Interviewer: How does a nanobody grip a site that combines a helix, a strand and loops, with charged and greasy side chains close together?

Designer: Any polar group it buries needs a partner, and the nonpolar surfaces must fit. Our target is a GYD domain-containing protein from Rhodobacterales. All structures and outcomes here are model predictions, not measurements.

Interviewer: The target sequence is: MTLQLLCSFTATDDGWQAAYDQSAETRAQAGLTQLQLWRAADEPGTVWALYGVNDRAKAQGWLDGAAQLSGGRVASASFLTTL

The starting nanobody is: QVQLVESGGGSVQAGGSLRLSCAASGVVDRILEMGWFRQAPGKQREFVAAIKVRSGITYYADSVKGRFTITRDNAKNTMYLQMDSLKPEDTAVYYCNAYVRVSSDRYHMYWGQGTQVTVSS

Structure prediction before any mutation:
């Protein structure tokens, strides 16, 4: 995989982890493969994820739609390629 | 690239109402969603309400459903939060946010500076 997506999430509510786990199929249908999941070391309300991108257009559609569902979930996202 | 300015905060008695406004400027035609979060002293910031810019679909936290109403004036690029039946538990700094597609490769969420809402018993 040469295309990757780096996201950050606002994860300040108690239910974030459960909602994230429950959406795994939606992410898979968007062509995203989870490569890493991190909690920010000094910001406990911030989570970072790295995904492999198997379909750019589906990943774009996920970003355009999915980030709005509970407000503040996706705080930032960048498509990246390996140098 | 997007600036957000909140207004309309203040002090009211329990059972009262306030209307918050959030004016957006800058690259406003790329805003996908706008919303409100709040943070009480010593607490984590929590979601209150959001509105998708194109579709107008709204979302609310369970704690405010039926009491708060989010709306948006597309022509003015301004979002409003009507807060009715206010409770002391609604006391917090209220932050406007906007979720923006800043380029073909990047998305970012922008925050306002916040406006204080105080509800006294």

Numbering runs sequentially along each chain, not by an antibody scheme. The first candidate has serine in place of the binder's Asp29 and threonine in place of Ser103, neither of which steadily touches the target. Is it predicted to bind more strongly than the start?

Designer: Yes, and it becomes the best design so far. Neither new residue makes steady contact either, so any effect is probably indirect. Elsewhere, Tyr99 gains packing on target Leu63, while Tyr59 leaves target Leu69.

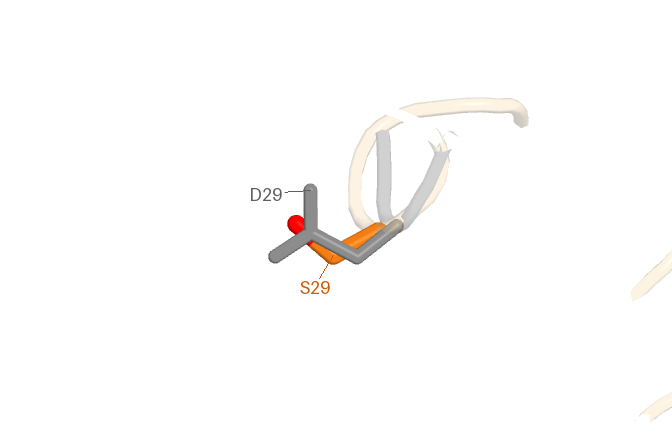
Serine in place of Asp29, with no target residue nearby; close-ups show old side chains gray, new ones orange and target residues blue. The close-ups each come from a single predicted structure, whose polar contacts are dashed; the text goes by what most predictions agree on, which may be fewer bonds.

Interviewer: CDR3's Arg101 lies against target Gln60 and forms a salt bridge with Asp64. Could serine there boost predicted binding?

Designer: No, it likely reduces binding sharply. No reliable pose emerges, presumably because serine has neither the reach nor the charge to pair with Asp64.

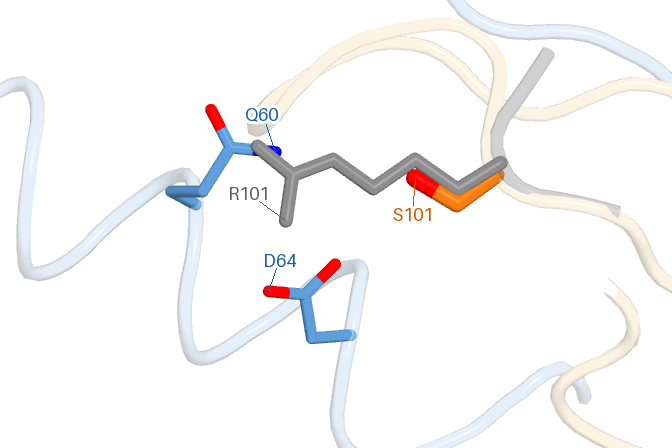
Serine in place of Arg101, overlaid on the earlier pose by target Gln60 and Asp64.

Interviewer: Next come proline in place of Tyr99, which hydrogen-bonds to target Leu63's backbone, and alanine in place of Tyr107, which hydrogen-bonds to target Gln60 and Asp64. Both rings also pack on Leu63. I claim predicted binding stays level. True or false?

Designer: False; it is far worse, with no dependable pose. Two rings and their hydroxyls vanish together, so I cannot divide the blame.

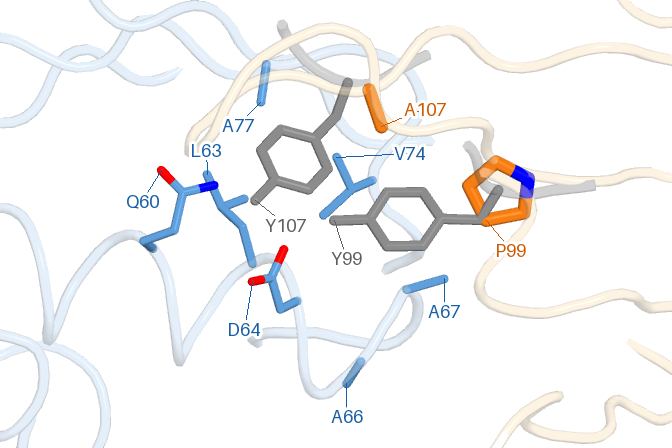
The Tyr99 and Tyr107 replacements, overlaid on the earlier pose near target Leu63, Asp64 and Val74.

Interviewer: Lys52 hydrogen-bonds to target Gly65's backbone, while Asp105 pairs with target Arg56 and bonds backbone to backbone with Phe79. With arginine at 52 and threonine at 105, does predicted binding go down?

Designer: Yes, steeply. Arg52 bonds to target Asp64's backbone instead, but Thr105 only grazes Ala77. The lost salt bridge and backbone bond may explain it.

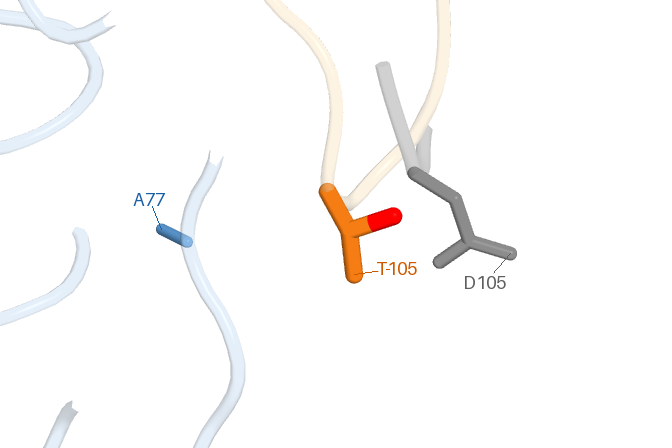
Threonine in place of Asp105 near target Ala77, with the old binder overlaid on the new pose.

Interviewer: CDR1's Leu32 rests against target Asp64. Does asparagine in its place make a stronger predicted binder?

Designer: No, a much weaker one, without a trustworthy pose. Asparagine is similar in size but polar, which suggests this spot needs nonpolar packing.

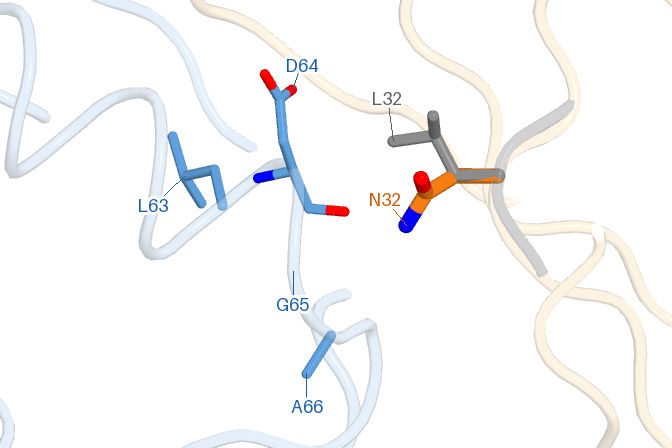
Asparagine in place of Leu32, overlaid on the earlier pose beside target Leu63 through Ala66.

Interviewer: Met109 touches target Arg73 and Ala75, sharing a backbone hydrogen bond with the latter. Could arginine improve predicted binding?

Designer: Yes, it likely does, and we carry it forward. Arg109 keeps the Ala75 contacts and adds a hydrogen bond to target Val74's backbone. That may outweigh the loss of a salt bridge between binder Glu33 and target Arg73.

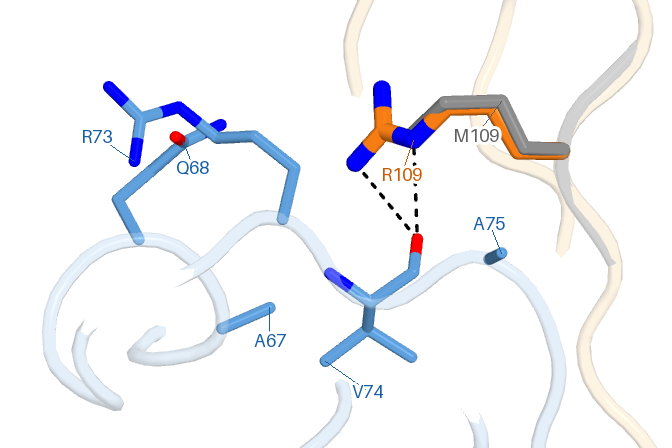
Arginine in place of Met109, near target Arg73, Val74 and Ala75.

Interviewer: Now take asparagine in place of Leu32 and aspartate in place of Tyr107, both of which touch target Asp64. Is it true that predicted binding matches the best design so far?

Designer: No, it is far worse, and the pose is uncertain. Asn32 was damaging alone, so Asp107's share is unclear, though it could repel Asp64.

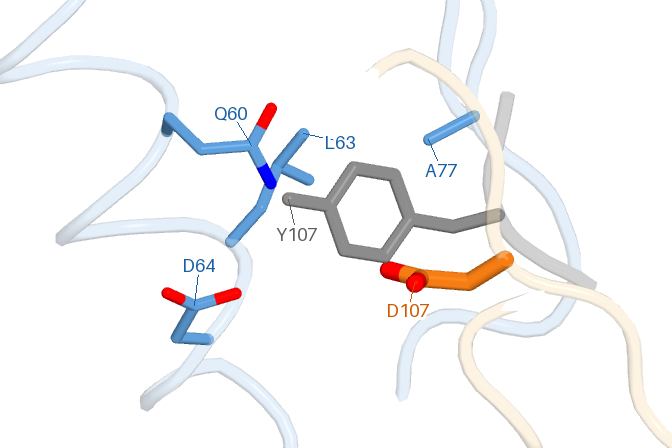
Aspartate in place of Tyr107, near target Gln60, Leu63, Asp64 and Ala77.

Interviewer: If I put glutamate in place of Arg101 and leucine in place of Tyr107, both partners of target Gln60 and Asp64, does predicted binding fall?

Designer: Yes, it drops, and the binder sits differently. Glu101 has no steady contact, while Leu107 meets target Asp14 and Pro44. Losing both polar links to the helix probably favors the move.

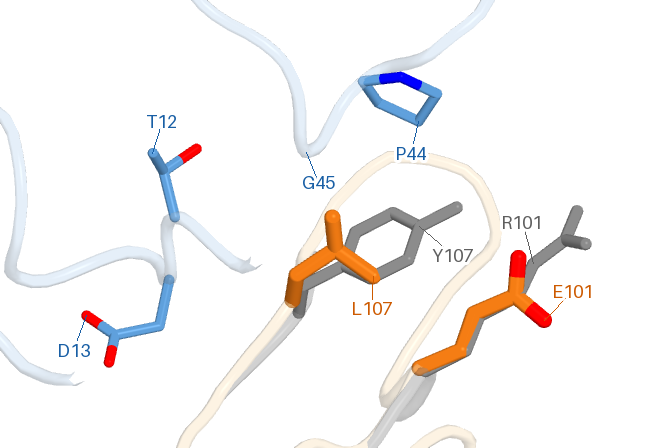
The Arg101 and Tyr107 replacements near target Thr12, Asp13 and Pro44, with the old binder overlaid on the new pose.

Interviewer: Tyr99 contacts target Leu63 and Val74, and Ser104's backbone bonds to target Arg56 and Gln60. Is a candidate with serine at 99 and alanine at 104 predicted to be stronger?

Designer: No, far weaker, with no convincing pose. Alanine retains the backbone groups, so I suspect the missing ring, though neither replacement is isolated.

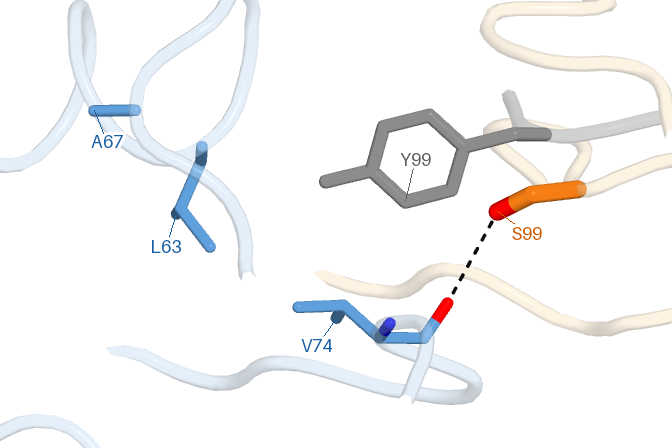
Serine in place of Tyr99, near target Leu63, Ala67 and Val74.

Interviewer: Could tryptophan in place of Glu33, which just brushes target Gln68, and glutamate in place of Arg109, which holds target Val74 and Ala75, boost predicted binding?

Designer: No, they likely reduce it greatly. Trp33 packs on target Gly65, Gln68 and Leu69, and Glu109 bonds to Thr10 and pairs with Arg73. Yet the backbone bonds to Val74 and Gly65 disappear, and these may matter more.

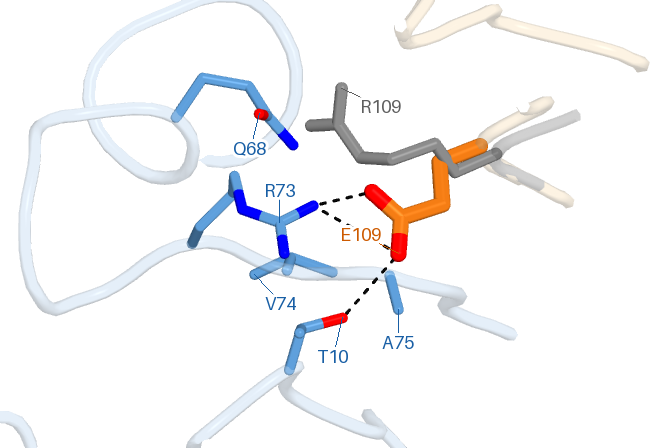
Glutamate in place of Arg109, near target Thr10, Arg73, Val74 and Ala75.

Interviewer: Ile57 has no steady contact, and Arg106 skims target Ala77 and Ser78. With threonine at 57 and glutamate at 106, predicted binding is unchanged. True or false?

Designer: False; it improves, giving a new best design so far. Their own contacts stay minimal and don't explain the gain. Elsewhere, Glu33 regains target Arg73 and Phe37 packs on target Thr10 and Ala11, while contacts with Thr12 go.

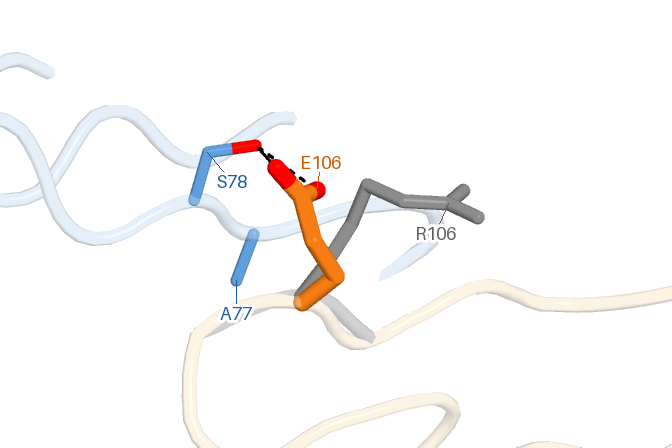
Glutamate in place of Arg106, beside target Ala77 and Ser78.

Interviewer: Suppose arginine replaces Glu33, now paired with target Arg73, and leucine replaces Tyr107 against the helix. Does predicted binding go down?

Designer: Yes, heavily, leaving no credible pose. Arg33 would face a like charge, and leucine lacks tyrosine's hydroxyl; either could contribute.

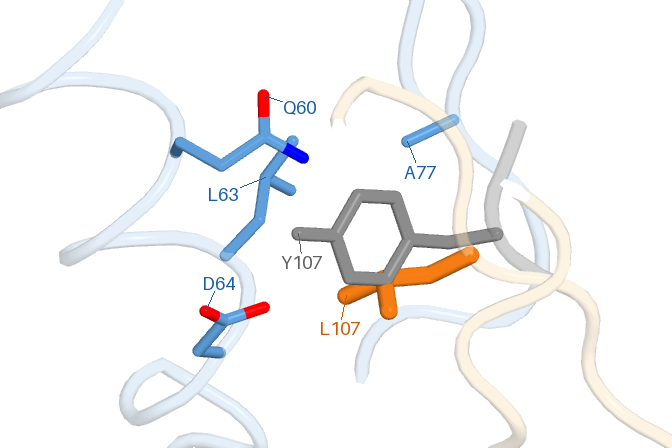
Leucine in place of Tyr107, overlaid on the earlier pose near target Gln60, Leu63 and Asp64.

Interviewer: What about tyrosine in place of that same Glu33, plus leucine in place of Ser104, by target Arg56 and Gln60? Is that stronger in the predictions?

Designer: No, much weaker. Leu104 keeps the backbone bonds, while Tyr33 trades the salt bridge for bonds to the backbone of target Asp64 and Ala66. That trade may be costly, but so may leucine's bulk.

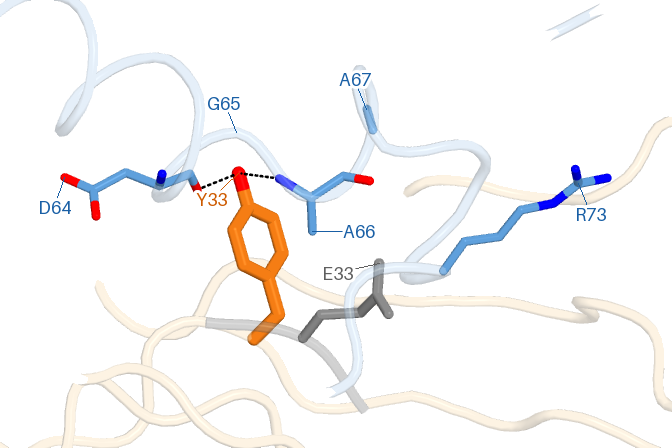
Tyrosine in place of Glu33, near target Asp64, Gly65, Ala66 and Arg73.

Interviewer: Could leucine in place of both Lys52, bonded to target Gly65, and Tyr107, bonded to Gln60 and Asp64, help predicted binding?

Designer: No, it likely falls a long way, and no pose is reliable. Neither leucine side chain can hydrogen-bond, which plausibly loosens the hold on the helix.

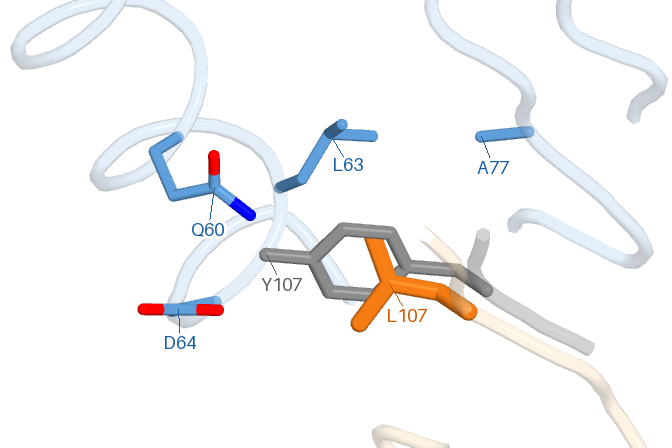
Leucine in place of Tyr107, overlaid on the earlier pose by target Gln60, Asp64 and Ala77.

Interviewer: Tyr59 lies against target Leu69. I claim histidine there gives about equal predicted binding. True?

Designer: True, so we retain tyrosine. His59 only brushes target Gln68 and Arg73, while Phe47 gains contact with target Gly71. The Leu69 contact seems dispensable.

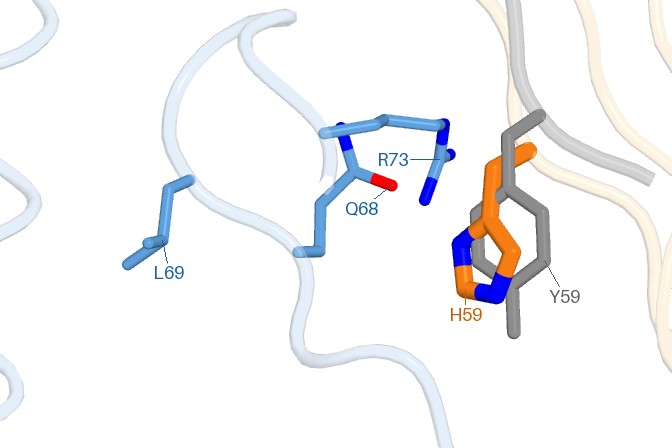
Histidine in place of Tyr59, near target Gln68, Leu69 and Arg73.

Interviewer: With valine in place of Lys52, target Gly65's partner, and glutamate in place of Asp105, target Arg56's partner, does predicted binding decline?

Designer: Yes, it does. Val52 makes no steady contact. Glu105 keeps the backbone bond to target Phe79 but loses the salt bridge, so length may matter as well as charge.

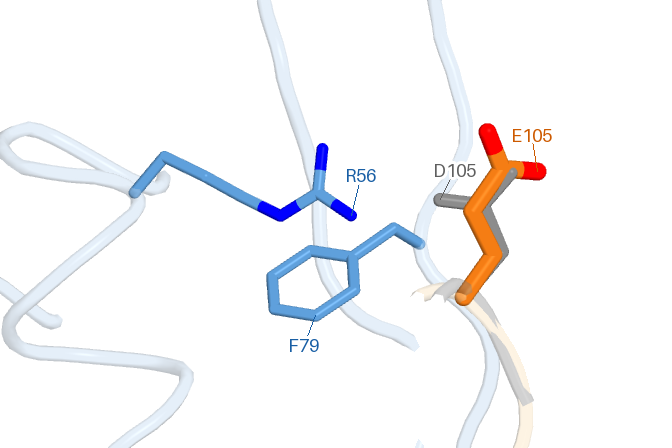
Glutamate in place of Asp105, near target Arg56 and Phe79.

Interviewer: Is phenylalanine in place of Lys52, with glycine in place of Arg101, predicted to be stronger? The originals engage target Gly65 and Asp64, respectively.

Designer: No, far weaker, and the pose is unresolved. Removing Arg101 was already costly alone, so phenylalanine's role is uncertain.

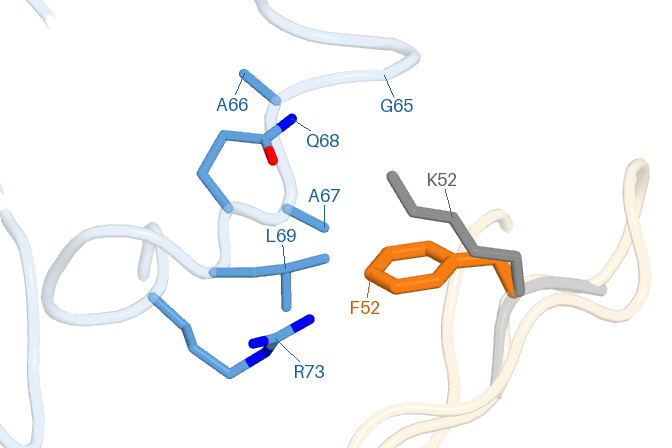
Phenylalanine in place of Lys52, overlaid on the earlier pose near target Gly65 through Leu69.

Interviewer: Could glycine in place of Asp105, paired with target Arg56, and phenylalanine in place of Tyr107, bonded to Gln60 and Asp64, raise predicted binding?

Designer: No, it likely plummets. Both keep their backbone bonds, and Phe107 still packs on target Leu63 and Ala77. The salt bridge and hydroxyl bonds are gone, suggesting that backbone pairing and a ring are insufficient.

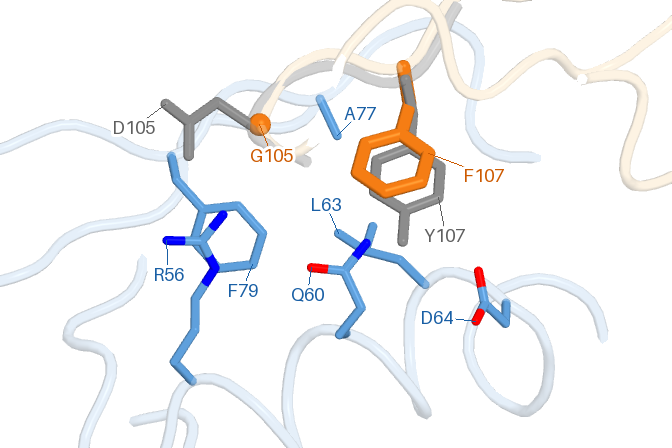
The Asp105 and Tyr107 replacements, near target Arg56, Gln60, Asp64 and Phe79.

Interviewer: Glycine alone in place of Lys52, which bonds to target Gly65, leaves predicted binding level. True or false?

Designer: False; it is worse. Gly52 has no steady contact, and Glu33 loses target Arg73. Lysine probably helps position the binder.

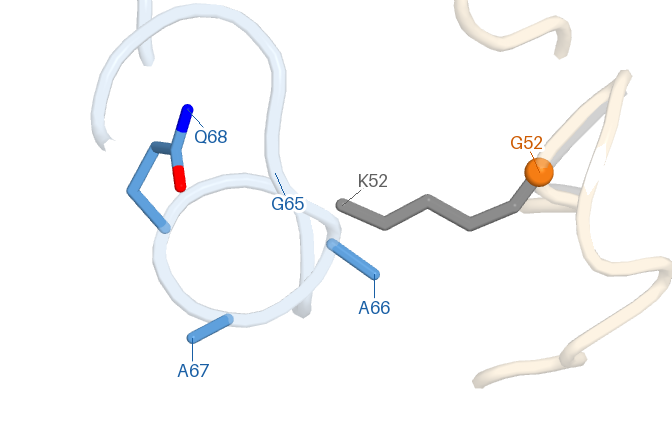
Glycine in place of Lys52, near target Gly65 through Gln68.

Interviewer: Which design comes out best overall?

Designer: The one carrying Ser29, Thr57, Thr103, Glu106 and Arg109. It has a confidently modelled interface and is predicted to bind far better than the start: QVQLVESGGGSVQAGGSLRLSCAASGVVSRILEMGWFRQAPGKQREFVAAIKVRSGTTYYADSVKGRFTITRDNAKNTMYLQMDSLKPEDTAVYYCNAYVRVTSDEYHRYWGQGTQVTVSS

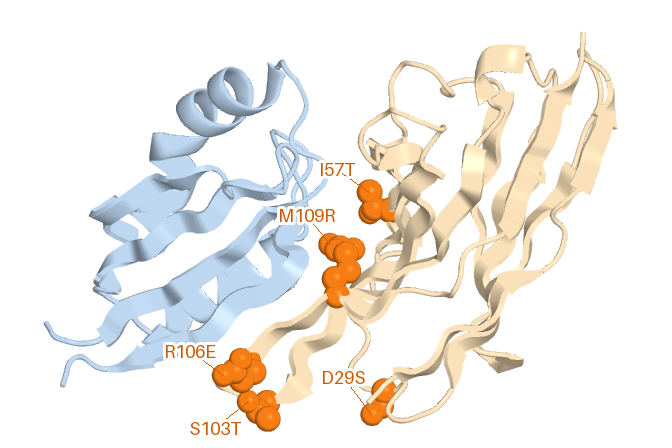
The final complex, target pale blue and binder pale orange, with changed side chains as orange spheres.

Interviewer: What does this target want from a binder?

Designer: Along its helix, the predictions favor nonpolar Leu32, positive Arg101 against target Asp64, and Lys52 reaching target Gly65's backbone. Along its strand, they favor CDR3 backbone pairing with Ala75, Ala77 and Phe79, plus Arg109 bonding to Val74.

With less certainty, because they changed only alongside other residues, they favor tyrosines at 99 and 107, short acidic Asp105 opposite target Arg56, and Glu33 near target Arg73. Position 59 appears more tolerant. They disfavor making Leu32 polar, stripping the helix of its charged and hydrogen-bonding partners, and assuming that a new salt bridge or a bigger ring will repay the contacts it displaces.